# Minibinder design against a Notothenioidei protein-tyrosine-phosphatase

Target sequence: MLQLCQVTRSLFISNCRSACSEELLQRENITFVINVSKKQPFPADVQRWQTLRIPVYDDPNEDLLSHFDRSADSIQQEALRGGRSLVYCKNGRSRSATICIAYLMKHREMKLFEAKLVRNI

Starting binder sequence: MSEEEIIDMLKRQLPLMEKLAEKGYSASGFKPAFEFLLSFISRYDVENPPEFHKRIIPILKRAYEKLKEKFQ

Predicted structure:
């Protein structure tokens, strides 16, 4: 199933197959596309979006840490100017989630309801 | 996503959150990222939820306490 999973009002995460659906990106008003891979493609009509490639393998030994400040700041800048960002990797489960975590830790405050949910773990 | 893949993801992502805390990421602390991670994994059905929860709750509690101490 093709889908973009919402992380915040202005941030989405997906796998590559979903990120390459131009219809999905247009429907969700995506303005900035972050590709966290060395080999996965961008959407076919890439000139329609601002893009950033973070060229890392899906490898536990890859040092993603060096990319966190720039990527997290880029996501925040896009949110502040009213845009909506999509972060993806091949499967949408590891590399892209890591970038989302870095953004959230650097720039986002927790909602009261979400704080209660964390307490119950 | 399988139960083993979820556990593998937790084992990768939780130490990363600890490293980010050490690097000084602190605008809102760790809680929004921890909530994202919990929400992200809850999207996947597991075969035996009670047994799976017994496996992951200690991992999550340990990580939460370490992060809580770092930000307070």
């Amino acid at each position: 199933m093709l889908q973009l999973c919402q992380v915040t009002r202005s941030l989405f995460i997906s796998n590559c197959r979903s990120a390459c659906s131009e219809e999905l990106l247009q429907r969700e008003n995506i303005t900035f596309v972050i590709n966290v891979s060395k080999k996965q493609p961008f959407p076919a009509d890439v000139q329609r979006w601002q893009t950033l490639r973070i060229p890392v393998y899906d490898d536990p030994n890859e040092d993603l840490l060096s990319h966190f400040d720039r990527s997290a700041d880029s996501i925040q800048q896009e949110a502040l100017r009213g845009g909506r960002s999509l972060v993806y990797c091949k499967n949408g489960r590891s590399r892209s989630a890591t970038i989302c975590i870095a953004y959230l830790m650097k720039h986002r405050e927790m909602k009261l309801f979400e704080a209660k949910l964390v307490r119950n773990i | 996503m399988s139960e083993e893949e979820i556990i593998d993801m937790l084992k990768r992502q939780l130490p990363l959150m600890e490293k980010l805390a050490e690097k000084g990421y602190s605008a809102s602390g760790f809680k929004p990222a921890f909530e994202f991670l919990l929400s992200f994994i809850s999207r996947y059905d597991v075969e035996n939820p009670p047994e799976f929860h017994k496996r992951i709750i200690p991992i999550l509690k340990r990580a939460y306490e370490k992060l809580k101490e770092k930000f307070q």

All structures and effects described here were computed, not measured by experiment.

## 1. Tyr25Leu

Binder Tyr25, in the loop after helix 1, lay against target Phe68, Asp69, Ala102, Met105 and Lys106 and hydrogen-bonded to Asp69, including its backbone. Leucine was predicted to be strongly deleterious, and the starting design remained the running best. The variant could not be placed reliably on the target. Leucine has neither the broad ring nor the hydroxyl of tyrosine, so it probably could not both cover this patch and engage the aspartate.

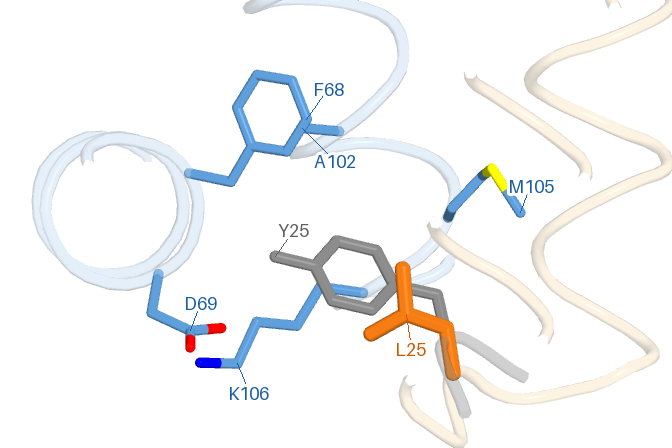
Tyr25Leu beside target Phe68, Asp69, Ala102, Met105 and Lys106, with the old side chain gray, the new one orange and target residues blue. In every panel, a dashed line is a polar contact in that particular model; the discussion ignores those that don't recur across predictions.

## 2. Lys23Leu + Phe36Ala

On binder helix 1, Lys23 touched target Leu65 and formed a salt bridge with Asp69. On helix 2, Phe36 sat among target Val7, Ala97, Cys100, Ile101 and Leu104. Predicted affinity was far lower, and the pair was dropped. No dependable binding mode emerged. Losing a charge pair and vacating a hydrophobic pocket could each have been costly, and their shares cannot be separated.

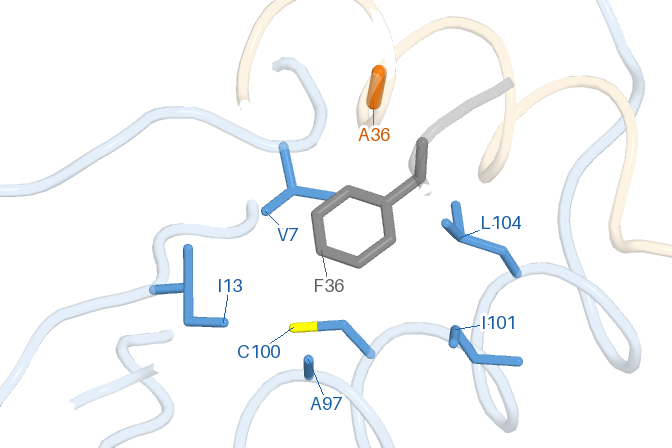
Phe36Ala overlaid on the earlier pose, with target Val7, Ile13, Ala97, Cys100, Ile101 and Leu104.

## 3. Ser28Glu + Glu35Ala

Both positions lay on binder helix 2. Ser28 contacted target Arg108 and Glu109, hydrogen-bonding to the arginine's backbone, while Glu35 rested on target Glu114. The combination was predicted to be neutral and was not kept. Glu28 only grazed Arg108, and Ala35 met target Glu114 and Leu117. Binder Ser26 gained a backbone hydrogen bond with target Met105 as some packing elsewhere disappeared, so small gains and losses may have cancelled.

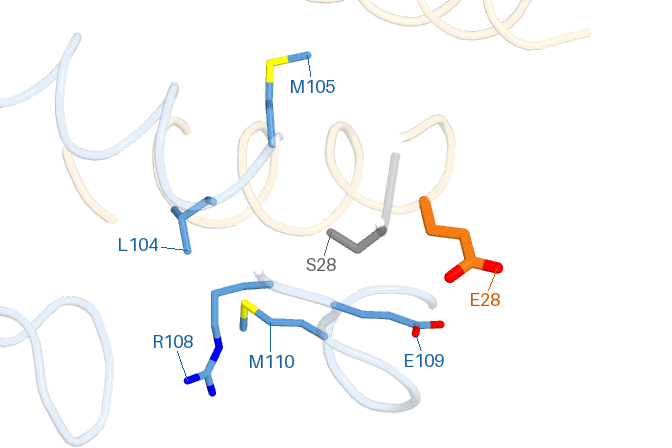
Ser28Glu near target Leu104, Met105, Arg108, Glu109 and Met110.

## 4. Leu60Ser

Leu60, on binder helix 3, leaned on Ile121, the target's last residue. Serine left predicted affinity essentially unchanged, and leucine was retained. Ser60 scarcely reached Ile121, and several contacts shifted elsewhere. Hydrophobic packing against this exposed chain end apparently contributed little.

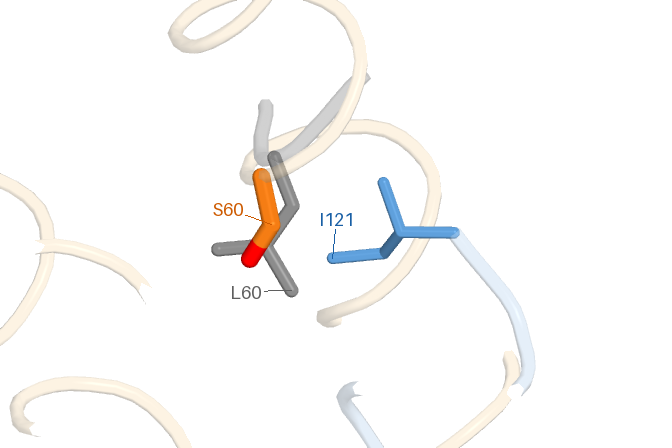
Leu60Ser beside target Ile121.

## 5. Gln13Phe + Phe40His

Gln13, on binder helix 1, hydrogen-bonded to target Thr98 and touched Ile101. Phe40, on helix 2, lay against target Ile13 and Arg93. Together the changes produced a large predicted gain, and this variant became the running best.

Phe13 spread across target Ser94, Ala97, Thr98 and Ile101. His40 contacted target Arg93 and Ala97 and hydrogen-bonded to the Arg93 backbone. Binder Met9 and Tyr44 also reached Arg93, although its salt bridge with binder Glu5 was lost. The phenyl ring probably buried more of the target helix, while histidine combined a flat ring with a polar group suited to the adjoining loop. Neither change was tried alone, so the credit belongs to the pair.

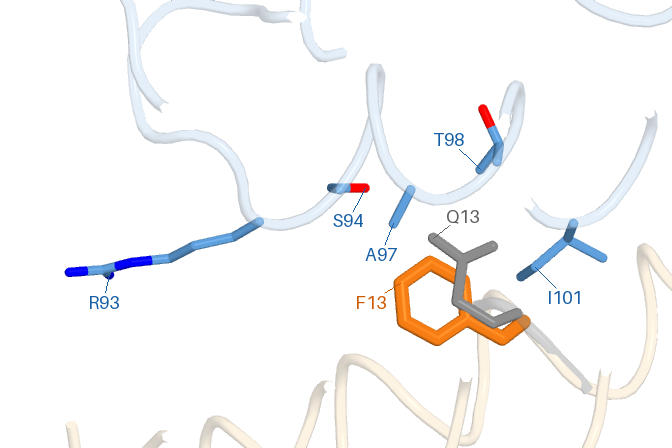
Gln13Phe against target Arg93, Ser94, Ala97, Thr98 and Ile101.

## 6. Pro32Ala

In the running best, Pro32 of binder helix 2 rested on target Leu104. Alanine was predicted to destabilize the complex severely and was rejected. Ala32 still touched Leu104, and binder Arg12 and Ala33 even gained contacts, so the contacts did not explain the result. Proline's ring may have provided a closer fit or fixed the local shape of the helix.

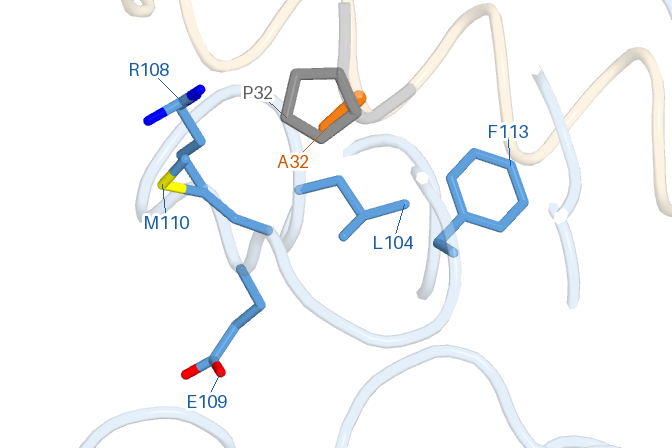
Pro32Ala with target Leu104, Arg108, Glu109, Met110 and Phe113.

## 7. Phe34Met

Phe34, also on binder helix 2, had no persistent contact with the target. The methionine variant was expected to be a much weaker binder and was discarded. Met34 likewise stayed off the target, while binder Tyr25 lost its packing on target Asp69 and binder Glu35 reached target Leu117. These shifts hardly accounted for the loss. The aromatic ring may have supported the binder's own fold.

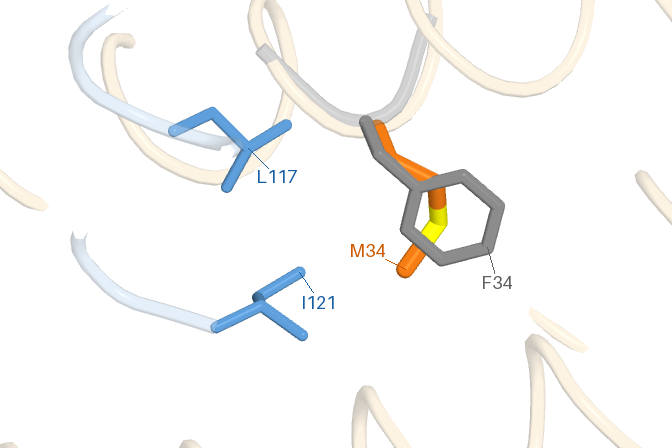
Phe34Met with target Leu117 and Ile121.

## 8. Phe36Tyr + Leu38Phe

Binder Phe36 occupied the pocket formed by target Val7, Ala97, Cys100, Ile101 and Leu104, and binder Leu38 touched target Leu117. A large predicted loss followed, and both original residues stayed. The variant's position on the target was uncertain. Tyrosine may have pushed a hydroxyl into nonpolar surroundings, or the bulkier residue at 38 may have crowded the interface. A pocket closely matched to phenylalanine would also fit variant 2, although neither variant isolated position 36.

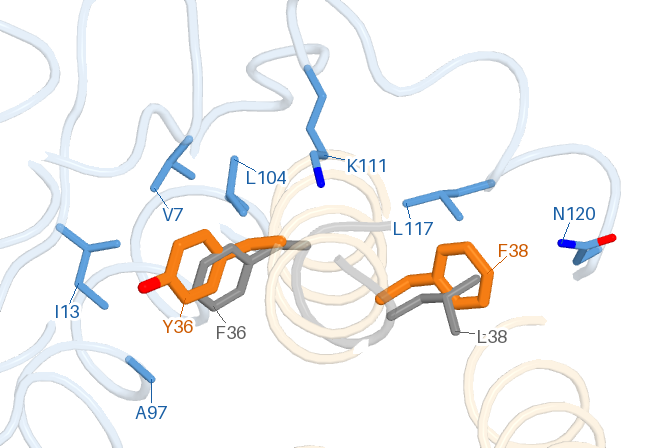
Phe36Tyr + Leu38Phe overlaid on the earlier pose, with target Val7, Ile13, Ala97, Leu104 and Leu117.

## 9. Arg43Glu

Arg43, on binder helix 2, lay against Cys5 on a target strand. Reversing its charge was predicted to be highly deleterious, so arginine was kept. Glu43 still contacted Cys5, and binder His40 gained a hydrogen bond to the backbone of target Gly92. No lost contact explained the outcome, but the charge or reach of arginine may have mattered.

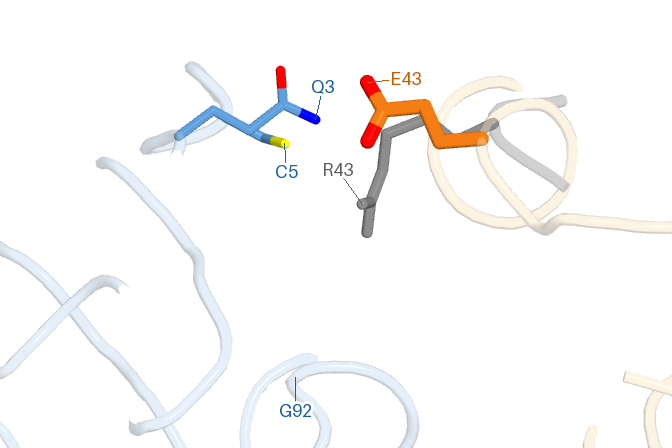
Arg43Glu near target Gln3, Cys5 and Gly92.

## 10. Leu20Ile + Phe30Gln

Leu20, on binder helix 1, fitted against target Phe68, Ala102 and Met105, and Phe30, on helix 2, also touched Met105. Predicted affinity fell sharply, leaving the running best in place. No trustworthy arrangement of the complex was obtained. Isoleucine branches closer to the backbone than leucine and glutamine is polar, so either could have disturbed the hydrophobic cluster around Met105.

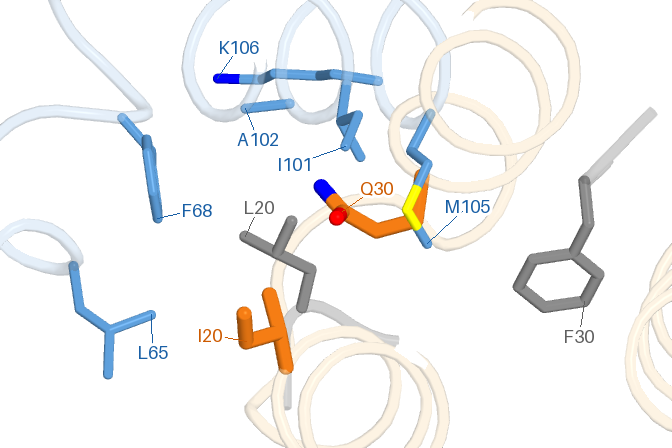
Leu20Ile + Phe30Gln overlaid on the earlier pose, with target Phe68, Ile101, Ala102 and Met105.

## 11. Glu35Ser

In the running best, binder Glu35 contacted target Lys111 and Val118 and made a backbone hydrogen bond to Lys111. Serine was predicted to be beneficial and was carried forward. Ser35 had no lasting target contact in this model, so new interactions did not explain the gain. Removing a long, charged side chain may have eased a burial or crowding penalty. Alanine had shown no net benefit in variant 3, but it came with another change and in an earlier background.

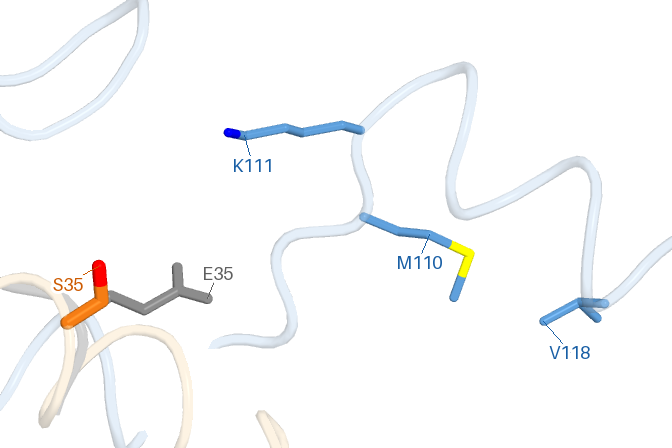
Glu35Ser with target Met110, Lys111 and Val118.

## 12. Ser26Pro + Pro58Arg

Ser26, in the binder loop after helix 1, shared a backbone hydrogen bond with target Met105. Pro58, on binder helix 3, made no regular target contact. The pair was predicted to stabilize the complex and became the running best.

Pro26 settled against target Lys106 and Arg108, while Arg58 remained off the target. Binder Arg12 gained a salt bridge with target Asp58 and a contact with Ser94, and binder Tyr25 lost its bond to the backbone of target Asp69. Proline may have stiffened the loop, and removing one from helix 3 may have steadied that helix. Their separate effects were unknown.

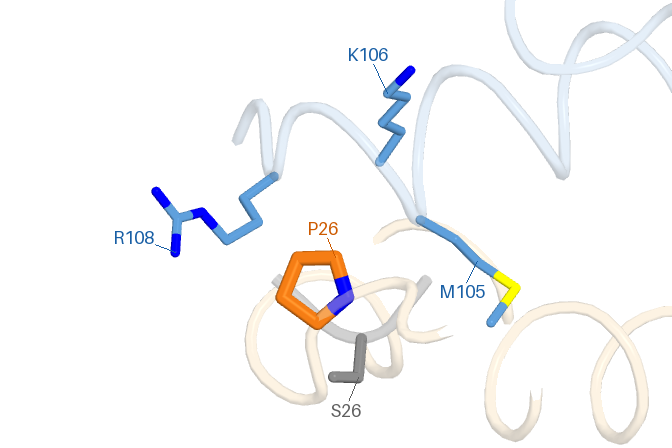
Ser26Pro beside target Met105, Lys106 and Arg108.

## 13. Ser28Glu + Phe30Leu

Binder Ser28 now touched and hydrogen-bonded to target Arg108, and binder Phe30 contacted target Met105. The changes were predicted to be neutral and were not adopted. Glu28 lay against Arg108 without the hydrogen bond, and Leu30 preserved the Met105 contact. Position 30 therefore seemed not to require an aromatic ring, provided it could still pack.

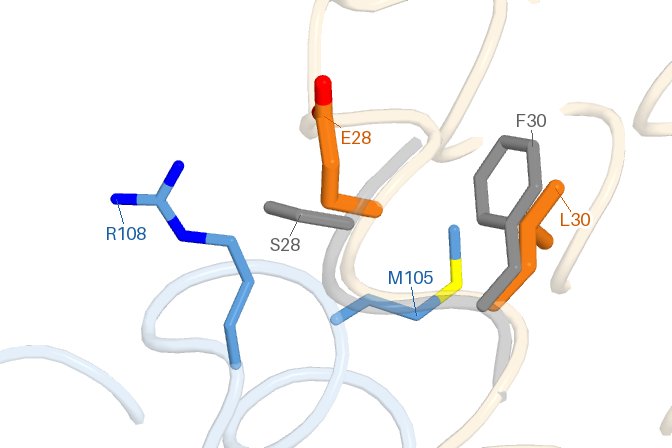
Ser28Glu + Phe30Leu next to target Met105 and Arg108.

## 14. Arg12Lys + Pro26Tyr

Arg12, on binder helix 1, paired with target Asp58 and touched Ser94, while binder Pro26 rested on target Lys106 and Arg108. This variant was expected to be a far weaker binder and was set aside. Lys12 kept the salt bridge but lost Ser94, and Tyr26 gave up both of proline's contacts and merely brushed target Met105. Poorer packing at either site, or a looser loop, could have been responsible.

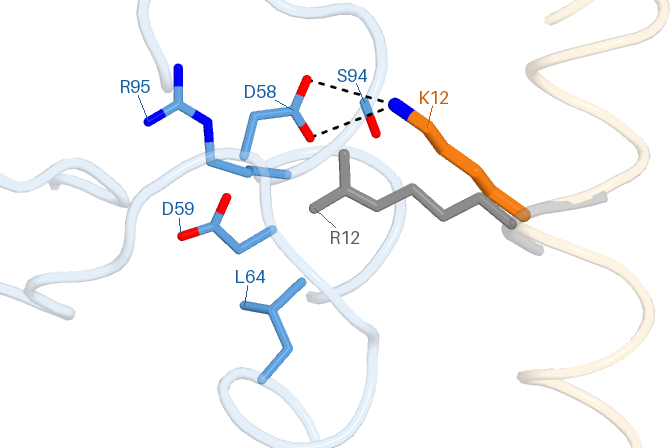
Arg12Lys with target Asp58, Asp59, Leu64, Ser94 and Arg95.

## 15. Lys23Arg

Binder Lys23 formed a salt bridge with target Asp69. With arginine, predicted affinity was about the same, and lysine stayed. Arg23 made the same salt bridge, suggesting that either long, positive side chain could serve this aspartate.

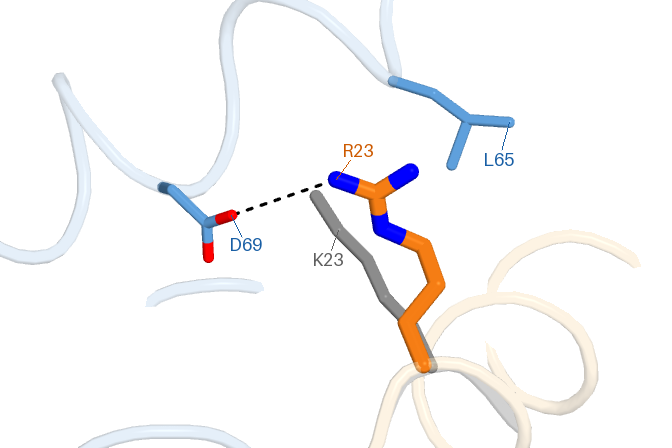
Lys23Arg near target Leu65 and Asp69.

## 16. His40Gln + Ile57Leu

Binder His40 contacted target Arg93 and Ala97 and hydrogen-bonded to the Arg93 backbone. Ile57, on binder helix 3, only skimmed target Asn120. The result was a predicted loss, and neither change was kept. Gln40 lost those interactions and made only marginal contact with target Ile13, and Leu57 had no consistent partner. Binder Met9 and Arg12 also slipped off target Arg93 and Ser94, respectively. Flexible glutamine may have been a poor substitute for the ring, though an effect of Leu57 could not be excluded.

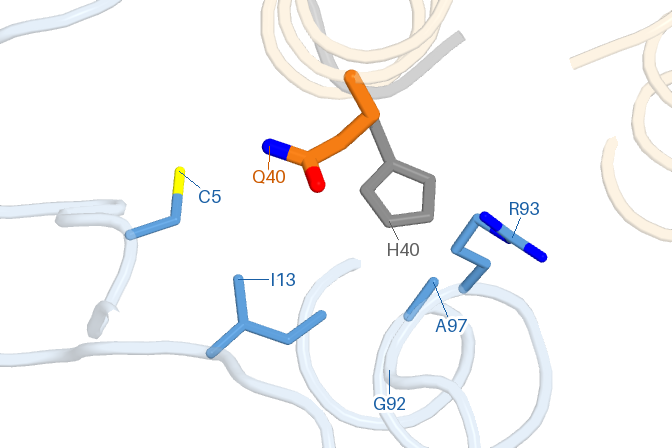
His40Gln with target Cys5, Ile13, Gly92, Arg93 and Ala97.

## 17. Ser28Asp

Binder Ser28 lay against target Arg108 and hydrogen-bonded to it. Aspartate brought neither a predicted gain nor a loss, so serine was retained. Asp28 kept the contact and formed a salt bridge with Arg108. At an exposed edge, such a pair may do little more than repay the cost of displacing water. The glutamate variants at this position had been similarly neutral.

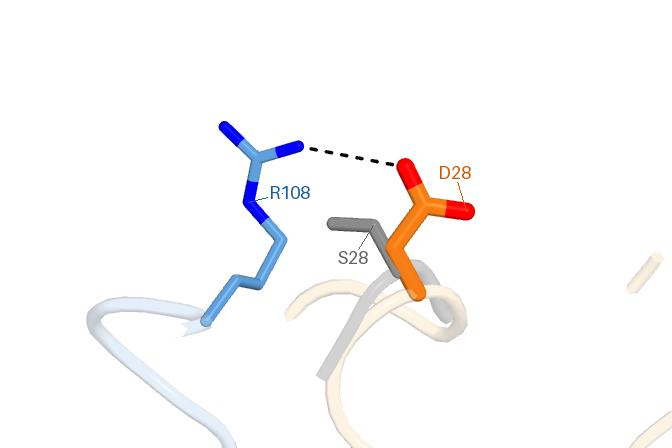
Ser28Asp beside target Arg108.

## 18. Leu20Arg + Lys31Glu

Binder Leu20 nestled against target Phe68, Ala102 and Met105, and Lys31, on binder helix 2, touched target Val118. The pair was predicted to destabilize the complex greatly and was rejected. The model gave no convincing placement of the binder. Arginine would have put a charge into a hydrophobic patch, a plausible cause, but the charge reversal at 31 may also have contributed.

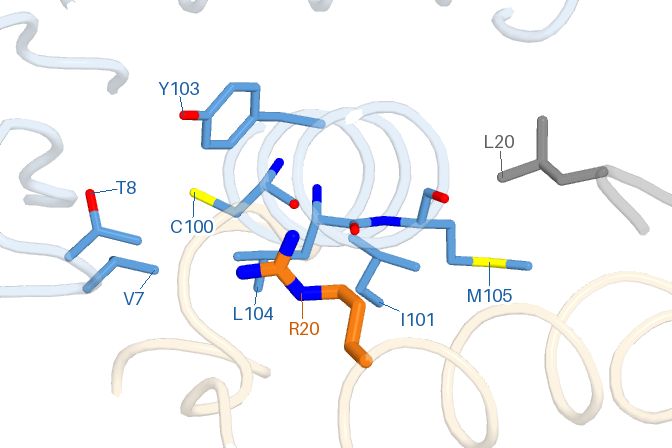
Leu20Arg overlaid on the earlier pose, with target Val7, Cys100, Ile101, Tyr103, Leu104 and Met105.

## 19. Leu16Met

Leu16, on binder helix 1, contacted target Phe68 and Thr98. Methionine was predicted to be neutral and was not carried forward. Met16 kept both contacts and also reached target Ile101. Its greater flexibility may have offset the extra packing.

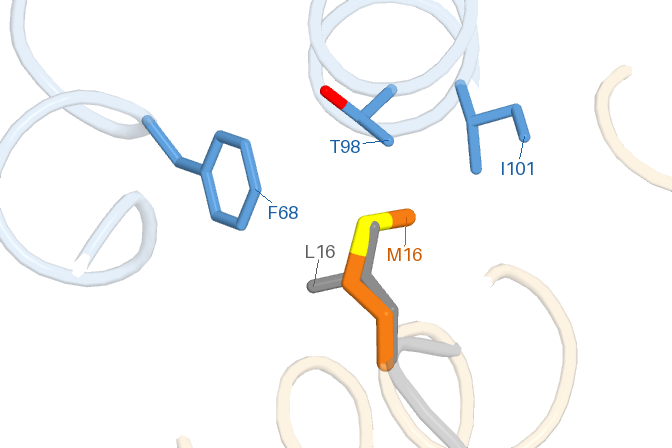
Leu16Met against target Phe68, Thr98 and Ile101.

## The resulting design

The best design was variant 12, which carried Gln13Phe + Ser26Pro + Glu35Ser + Phe40His + Pro58Arg. Its interface was modelled with confidence, and its predicted affinity was much higher than that of the starting design.

Final binder sequence: MSEEEIIDMLKRFLPLMEKLAEKGYPASGFKPAFSFLLSHISRYDVENPPEFHKRIIRILKRAYEKLKEKFQ

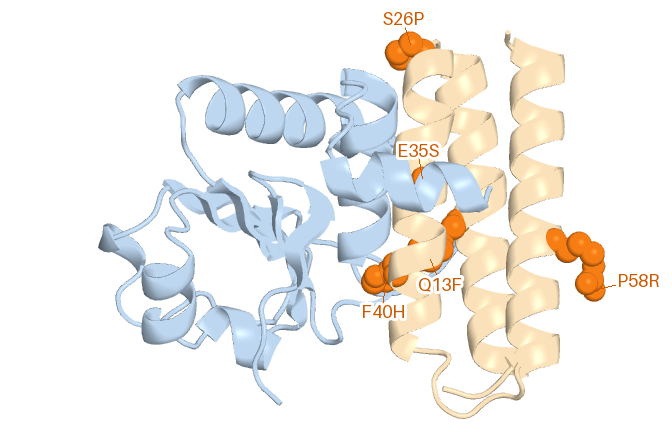
The whole final complex, with the target pale blue, the binder pale orange and side chains that differ from the start as orange spheres.

## What the predictions favored on this target

The predictions favored hydrophobic coverage of the target helix around Ala97, Ile101, Leu104 and Met105, together with nearby Phe68. Binder Phe13, Leu20 and Phe36 supplied much of it, while position 16 accepted leucine or methionine and position 30 phenylalanine or leucine. Every variant altering Leu20 or Phe36 had a large predicted loss, though always alongside another change.

Around that core, the preferred binder residues combined packing with polar bonding: Tyr25 at target Asp69, His40 at target Arg93, and Arg12 at target Asp58 and Ser94. Lysine or arginine at binder position 23 also suited Asp69. Binder Pro26 and Pro32 fitted the end of the target helix and the loop beyond it, and serine was preferred to glutamate at 35. The evidence for Arg12, Phe13, Pro26 and His40 came only from paired changes.

Acidic residues at binder position 28 offered no predicted advantage, and Leu60 appeared dispensable. The clearest changes to avoid, each predicted to be strongly deleterious alone, were leucine for Tyr25, alanine for Pro32, glutamate for Arg43 and methionine for Phe34, even though Phe34 made no steady contact with the target.